Which changes make a nanobody better against a bacterial RNase P protein?

Target, the ribonuclease P protein component from Planctomycetia (possibly one domain of it): MAFRFQKSDRLLTSFEFQRVYESGMHAADDTLVVIVSPNSLAISRLGLAVSRKAGNAVMRNCWKRRIREAFRTTRSDFPIGLDIVVRPRKGGTPDSRLIHQSLSRLINKASKKTDSQSSSGGMTG
Binder, the nanobody that serves as the first lead: QVQLVESGGGLVQAGGSLRLSCAASGSISDYYIMGWYRQAPGKQRELVAAILDDDEIYYADSVKGRFTLSRDNAKNTVYLQMNSLKPEDTAVYYCNVNQDGSYWGQGTQVTVSS

The two are predicted to dock like this:
């Protein structure tokens, strides 16, 4: 299927966000904060938490659009099987280039922390 | 290293109110999530309310409109005002901070009698 960003690629329910908020691993830079948690799926899913503190409606939609575009275009650069919540960093700029650079890097950084947690308790045996 | 001190639980009649507080101390990062979870006997722990580092607040659907989470930013303390309490709200309430791993309080019992 040649698809870009389907409904199944999104975190939709409060329970799905709850799992990430409870135990997800964080990474942040001057542009984004990401939180990741492993899921049991063959895909990674994106949840956006762009609050009113990120700006007016125009600015928030700009953040959302550019984060979704970065997710679609860089998803081969990070692991599958993650539920990923993304927020604008306080004081950050919704620059497409910065968001692209930050998103995959931060997802990979946070994902490595989940691998560390898993290997302490989840190695084969 | 994060330490959490909880208070405010107790027994209350349906329709009543309680206020929980949780103070976090130690090494608090710039990007953390702080809030309240609850667990009733035989049930899975569920998120009640959480406040993010940018002051955005999330509420579970079951408590929205009845519970209010607030934060004293100077003291890393959150308060959960619980109004219009129902027997279904009976649970152990746990304070939580997540910053690259979860830190939990000891839990405080809330019991709502019918």
């Amino acid at each position: 299927m040649a698809f870009r960003f389907q409904k199944s690629d999104r975190l939709l329910t409060s329970f799905e966000f709850q799992r990430v908020y409870e135990s997800g691993m964080h990474a942040a830079d001057d542009t984004l904060v990401v939180i990741v948690s492993p899921n049991s799926l063959a895909i990674s899913r994106l949840g956006l938490a762009v609050s009113r503190k990120a700006g007016n409606a125009v600015m928030r939609n700009c953040w959302k659009r550019r984060i979704r575009e970065a997710f679609r275009t860089t998803r081969s650069d990070f692991p599958i099987g993650l539920d990923i919540v993304v927020r604008p960093r306080k004081g950050g700029t919704p620059d497409s280039r910065l968001i692209h650079q930050s998103l995959s890097r931060l997802i990979n950084k946070a994902s490595k922390k989940t691998d560390s947690q898993s290997s302490s308790g989840g190695m084969t045996g | 290293q994060v330490q959490l001190v909880e208070s405010g639980g107790g027994l209350v009649q349906a329709g009543g109110s309680l206020r929980l507080s949780c103070a976090a101390s130690g090494s608090i990062s710039d990007y953390y999530i702080m809030g309240w979870y609850r667990q009733a006997p035989g049930k899975q722990r569920e998120l009640v309310a959480a406040i993010l580092d940018d002051d955005e607040i999330y509420y579970a659907d079951s408590v929205k409109g009845r519970f209010t989470l607030s934060r004293d930013n100077a003291k890393n303390t959150v308060y959960l005002q619980m109004n219009s309490l129902k027997p279904e709200d009976t649970a152990v309430y746990y304070c939580n901070v997540n910053q690259d791993g979860s830190y939990w309080g000891q839990g405080t019992q809330v019991t709502v009698s019918s």

Where does the binder sit? It covers a target helix running from Ser14 to Glu22, the loop just after it (Ser23, Gly24), neighbouring strand residues such as His26, Ile35 and Arg87, and a patch around Ser51 and Lys53. The site mixes greasy and aromatic side chains with positive charges. In bacteria, this protein helps the enzyme's RNA subunit process precursor tRNA. Residues are numbered sequentially along each chain.

How solid is the evidence? Structures and binding effects alike are computed from modelled interfaces; nothing here is measured.

Quick sanity check on Leu52→Tyr: gain, loss or wash? Leu52 lies in CDR2 of the binder, where it packs on the target's Arg87.

A large loss, by prediction. The model no longer places the binder reliably, so no new contacts can be read. The bulkier tyrosine probably fits poorly where leucine sat. Leu52 stays.

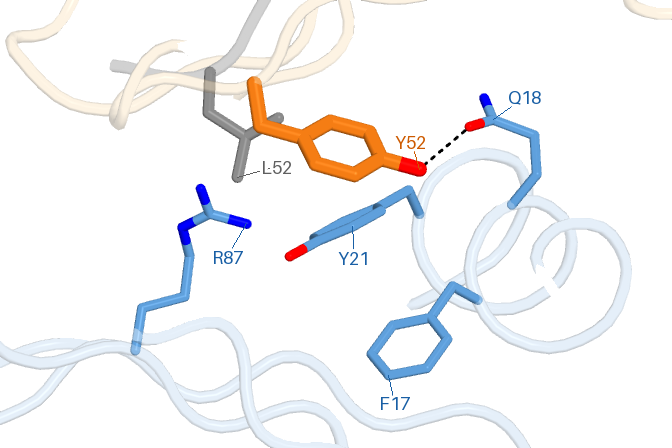
Leu52→Tyr in the binder, near the target's Phe17, Gln18, Tyr21 and Arg87, with the old side chain gray, the new one orange and target residues blue. Here and below, any dashes link polar atoms that lie close in one sampled model; the description keeps to bonds found in a majority of the models.

Is the Leu52→Arg/Asp54→Asn variant worse at binding than the current lead? Leu52 packs on the target's Arg87, while Asp54, also in CDR2, only grazes Ser51, Lys53 and Arg87.

Yes, much worse, the prediction says, and again no dependable placement emerges. Together the replacements add a positive charge and remove a negative one near the target's Arg87 and Lys53, which likely brings repulsion. The pair can't show which change matters more. Neither is kept.

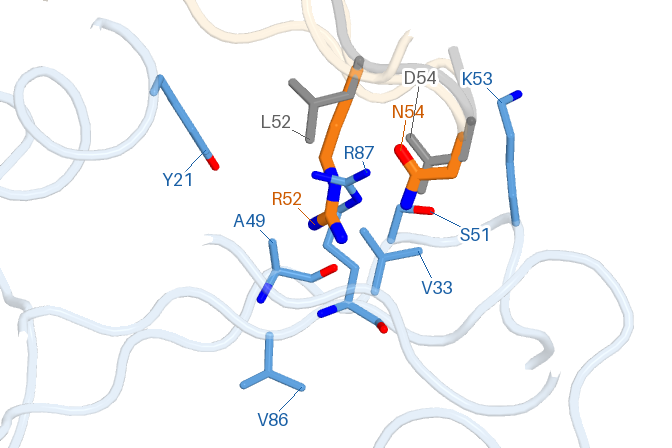
Leu52→Arg/Asp54→Asn laid onto the earlier design's pose, near the target's Ser51, Lys53 and Arg87.

How does Leu52→Asp look for binding? The leucine's contact is still its packing on the target's Arg87.

Unremarkable, with predicted binding about unchanged. Asp52 forms a salt bridge with Arg87, and the binder's Asp54 gains one too, while Ile33 now packs on the target's Ile35. Opposite charges suit each other here, but the new attraction may only make up for the lost greasy packing. The lead keeps Leu52.

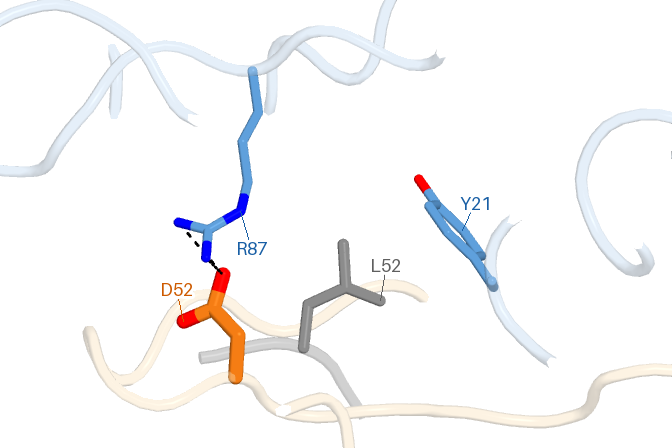
Leu52→Asp in the binder, near the target's Tyr21 and Arg87.

I'm planning to introduce Glu56→Asp. What happens to binding? Glu56, at the far end of CDR2, packs on the target's Ser51.

Predicted binding increases clearly. Asp56 hydrogen-bonds to Ser51, perhaps because the shorter acid suits this spot better. Elsewhere, Ile33 packs on Ile35, Tyr37 packs on Gln18, and Arg45 gains a backbone hydrogen bond to Gln18. In exchange, Asn98 loses its packing on His26 and Asp100 its backbone hydrogen bond there. Asp56 joins the current lead.

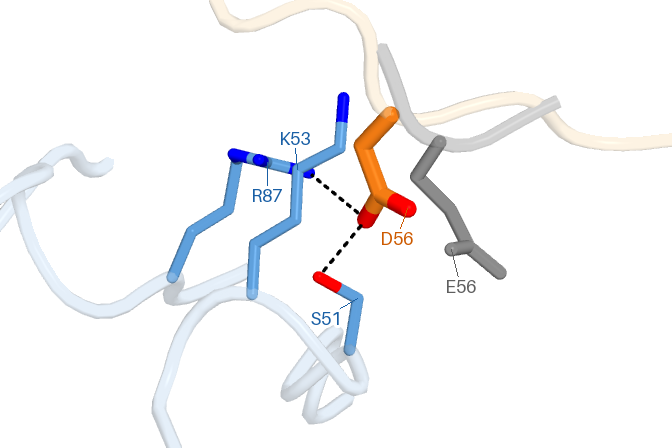
Glu56→Asp in the binder, near the target's Ser51, Lys53 and Arg87.

Does the Asn98→Arg variant bind the target less well than the current lead? Asn98, in CDR3, hydrogen-bonds through its side chain to the target's backbone at Tyr21 and Gly24, and packs on Glu22 and Ser23.

Yes, far less well in the prediction, with no trustworthy placement. Arginine is much longer than asparagine and carries a charge, so it probably can't take over the same compact, polar role. Asn98 stays.

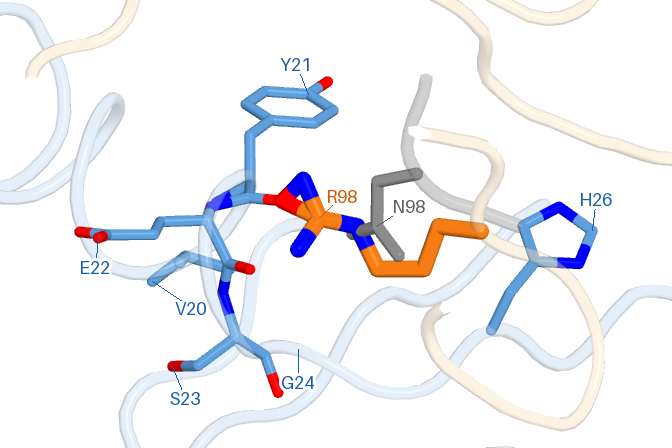
Asn98→Arg in the binder, near the target's Tyr21, Glu22, Ser23 and Gly24.

Quick sanity check on Tyr32→Leu: gain, loss or wash? Tyr32, in CDR1, makes only slight contact with the target's His26.

A wash, as modelled. Leu32 has no lasting contact with the target, though the binder's Leu52 now packs on Tyr21. Tyr32 probably had little binding to lose. It remains in the lead.

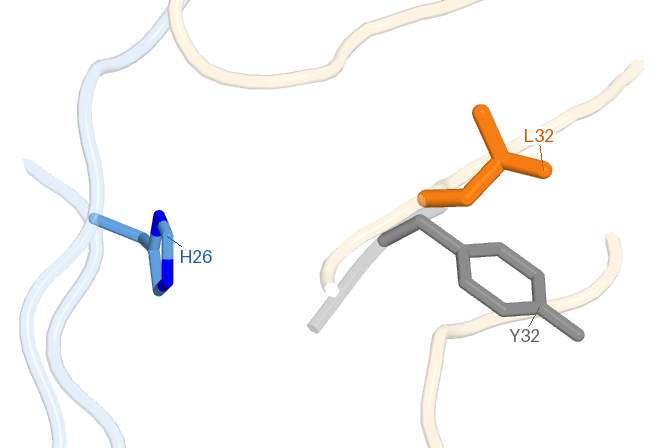
Tyr32→Leu in the binder, near the target's His26.

Is the Ser102→Gln variant worse at binding than the current lead? Ser102, in CDR3, uses its side chain to hydrogen-bond to the target's backbone at Glu22.

Yes, much worse by prediction, and the modelled placement can't be relied on. Glutamine is also polar, so its greater length is the likelier problem. Ser102 is kept.

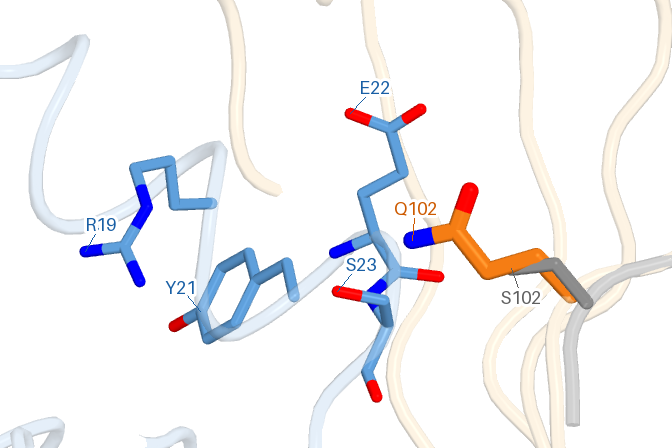
Ser102→Gln laid onto the earlier design's pose, near the target's Arg19, Tyr21, Glu22 and Ser23.

How does Leu52→Ala/Tyr58→Phe look for binding? Both positions are in CDR2: Leu52 packs on the target's Arg87, and Tyr58 packs on Tyr21.

Promising: predicted binding improves plainly. Yet Ala52 only skims Arg87, and Phe58 packs on Tyr21 just as the tyrosine did. These contacts don't explain the gain, nor can it be assigned to one replacement. Both carry forward.

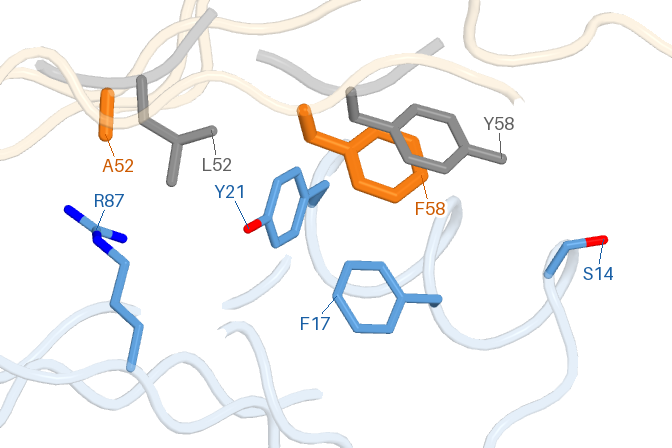
Leu52→Ala/Tyr58→Phe in the binder, near the target's Ser14, Phe17, Tyr21 and Arg87.

I'm planning to introduce Asn98→Arg into this newer lead. What happens to binding? Asn98 still hydrogen-bonds to the backbone of the target's Tyr21 and Gly24 and packs on Glu22 and Ser23.

Predicted binding drops sharply, and the complex again lacks a believable arrangement. The changes in CDR2 haven't made room for arginine's size and charge, it seems. Asn98 stays put.

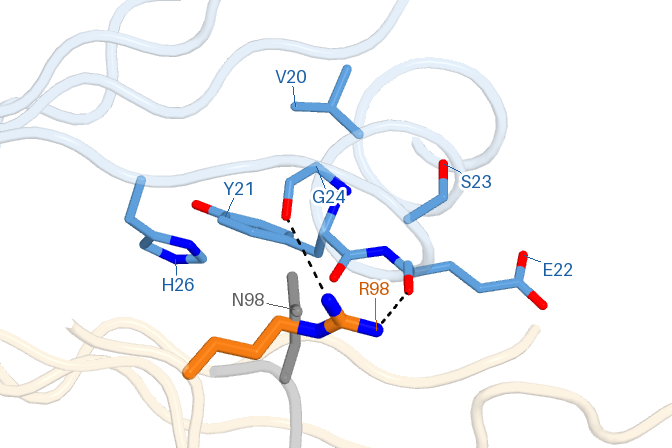
Asn98→Arg in the lead carrying Ala52 and Phe58, near the target's Tyr21, Glu22, Ser23 and Gly24.

Does the Phe58→Leu variant bind the target less well than the current lead? Phe58 packs on the target's Tyr21.

No, it is predicted to bind better, by a clear margin. Leu58 packs on both Phe17 and Tyr21, although Asp100 loses its packing on Lys113. A flexible, greasy side chain probably suits these two aromatic neighbours. This replacement, made alone, is kept.

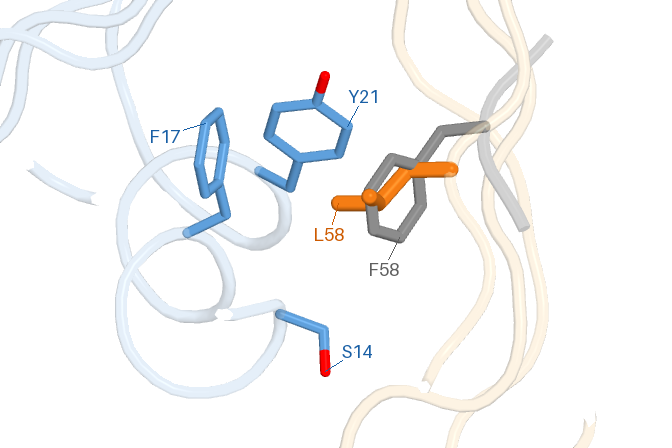
Phe58→Leu in the binder, near the target's Ser14, Phe17 and Tyr21.

Quick sanity check on Asn98→Arg, now beside Leu58: gain, loss or wash? The asparagine has the same hydrogen bonds to the backbone of Tyr21 and Gly24, and the same packing on Glu22 and Ser23.

A large predicted loss, once more without a credible pose. Three versions of the lead give the same answer, which strengthens the inference that a long, charged side chain doesn't belong here. Asn98 remains.

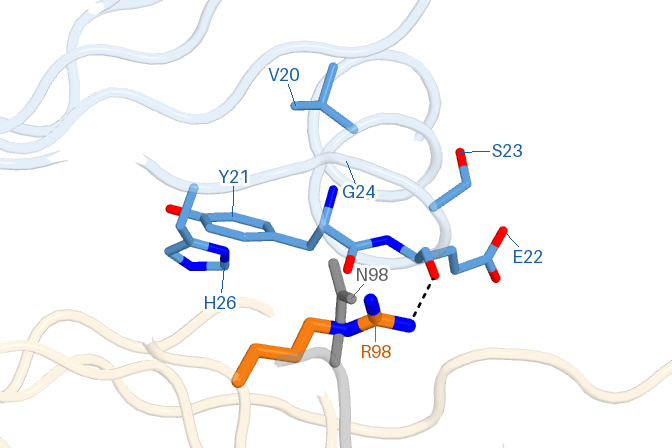
Asn98→Arg in the lead carrying Leu58, near the target's Tyr21, Glu22, Ser23 and Gly24.

Is the Asp54→Tyr/Asp100→Asn variant worse at binding than the current lead? Asp54 packs on the target's Arg87 and forms a salt bridge with it. Asp100, in CDR3, packs on Met25, hydrogen-bonds to His26 and forms a salt bridge with Lys113.

Yes, plainly worse in the prediction. Tyr54 packs on Lys90 instead, while Asn100 keeps a hydrogen bond to the backbone of His26 but has no salt bridge. Asp56 also loses its hydrogen bond to Ser51. Giving up two negative charges that face positive ones is a likely cause, though the pair hides each share. Both aspartates stay.

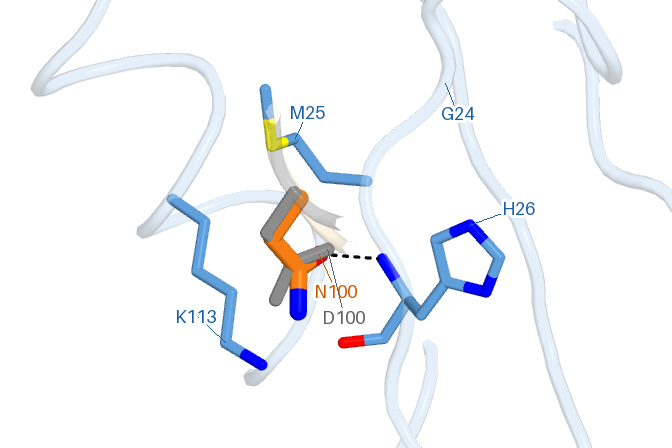
Asp100→Asn, from the variant that also carries Asp54→Tyr, near the target's Gly24, Met25, His26 and Lys113.

How does Ile33→Asp look for binding? Ile33, in CDR1, packs on the target's Tyr21 and Ile35.

Poor: predicted binding deteriorates badly, and no firm placement is found. A charged side chain is probably a bad match for these greasy neighbours. Ile33 is retained.

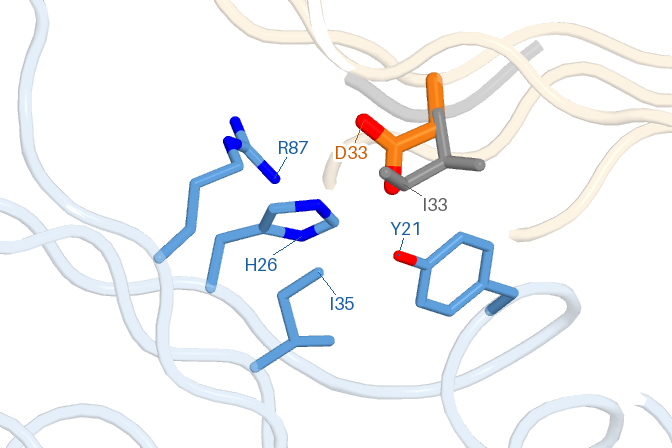
Ile33→Asp laid onto the earlier design's pose, near the target's Tyr21, His26, Ile35 and Arg87.

I'm planning to introduce Ser102→Ala. What happens to binding? The serine's side chain hydrogen-bonds to the backbone of the target's Glu22.

Predicted binding stays about put. Ala102 gives up that hydrogen bond and packs on Ser23. Elsewhere, Asp55 gains a salt bridge with Lys53, while Asp56 loses its hydrogen bond to Ser51 and its packing on Arg87. The gains and losses may roughly cancel. The lead keeps Ser102.

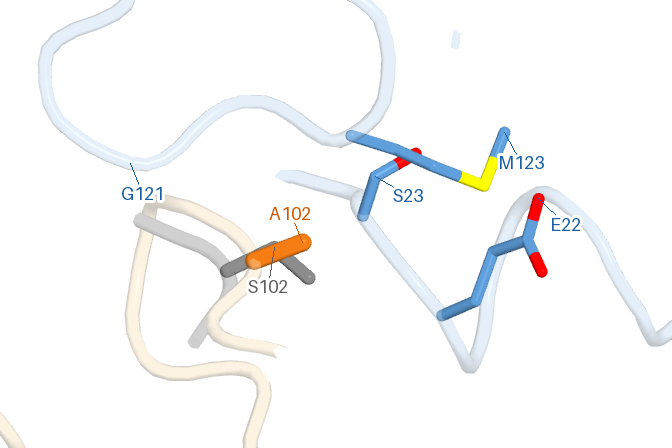
Ser102→Ala in the binder, near the target's Glu22, Ser23, Gly121 and Met123.

Does the Gly101→His variant bind the target less well than the current lead? Gly101, in CDR3, has only marginal contact with the target's Met25.

No, it binds better in the prediction, and clearly so. His101 itself merely brushes Gln117. Around it, Tyr31 packs on Val33, Ala52 packs on Arg87, and Asp55 forms a salt bridge with Lys53, while Asp56 loses its hydrogen bond to Ser51. Histidine's own contacts don't account for the gain, so the cause stays open. His101 joins the lead.

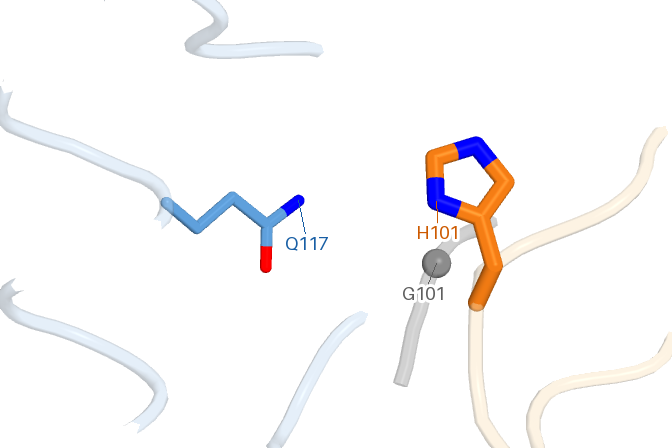
Gly101→His in the binder, near the target's Gln117.

Quick sanity check on Ile33→Met: gain, loss or wash? Ile33 still packs on the target's Tyr21 and Ile35.

A large loss, by prediction, with no pose to trust. Methionine is greasy too, so its longer, more flexible shape may be what fails. Ile33 stays in place.

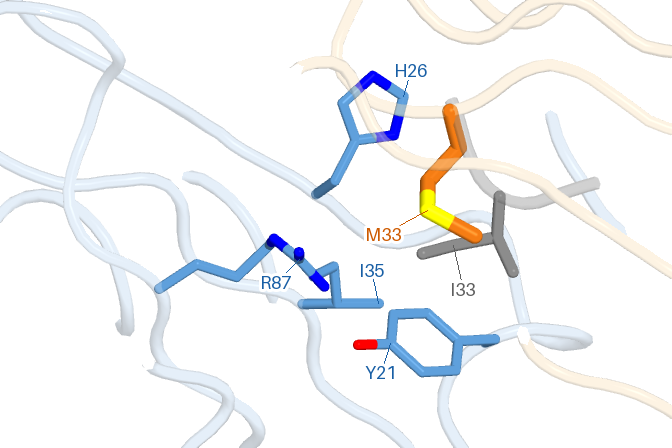
Ile33→Met in the binder, near the target's Tyr21, His26, Ile35 and Arg87.

Is the Asp55→Trp variant worse at binding than the current lead? Asp55, in CDR2, packs on the target's Lys53 and forms a salt bridge with it.

Yes, far worse as predicted. Trp55 packs on Lys53, Ala54 and Lys90 and gains a backbone hydrogen bond to Ser51, but the whole binder shifts. Tyr31 loses its contacts with Arg89, and Asp54 its salt bridge with Arg87. Trading a negative charge for a bulky ring probably costs more than the extra packing returns. Asp55 stays.

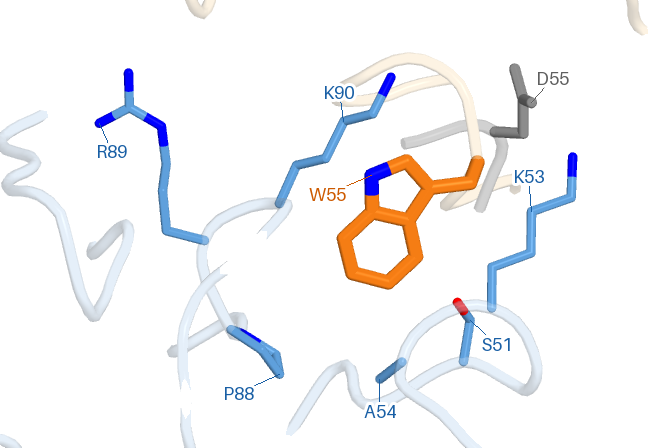
Asp55→Trp in the binder, near the target's Ser51, Lys53, Ala54, Pro88, Arg89 and Lys90.

So which design ends up best? It is the lead with Ala52, Asp56, Leu58 and His101, predicted to bind far better than the starting nanobody.

Best design: QVQLVESGGGLVQAGGSLRLSCAASGSISDYYIMGWYRQAPGKQRELVAAIADDDDILYADSVKGRFTLSRDNAKNTVYLQMNSLKPEDTAVYYCNVNQDHSYWGQGTQVTVSS

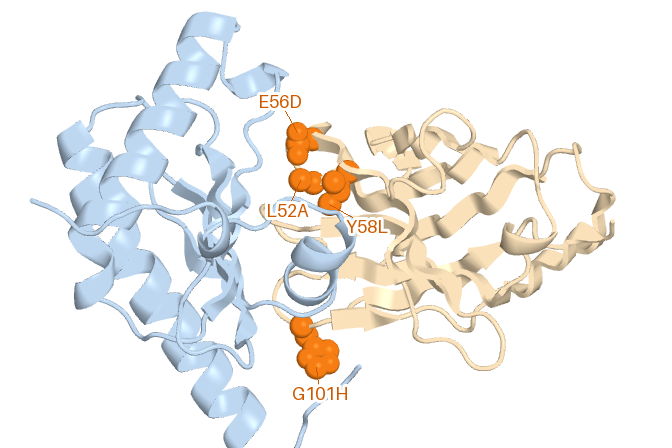
The whole final complex, with the target pale blue, the binder pale orange, and the side chains that differ from the start shown as orange spheres.

What does this target want from a binder? The predictions favor a compact, greasy residue facing Tyr21 and its neighbours: isoleucine at 33, where both aspartate and methionine fail, and leucine at 58. They favor negative charge opposite Arg87 and Lys53, supplied by Asp53, Asp54 and Asp55, with Asp56 beside Ser51. The case for Asp54 is less certain, since it was only replaced together with other residues.

At position 52, small or acidic side chains are tolerated, while tyrosine fails and so does arginine, tested alongside a second change. In CDR3, the predictions favor keeping Asn98 for its hydrogen bonds to the target's backbone, and a small residue at 102, where serine and alanine do about equally well. Histidine at 101 helps for reasons the contacts leave unclear.

What is best avoided? Long or bulky side chains in these tight spots, added positive charge near Arg87, and the loss of aspartates that face the target's positive charges.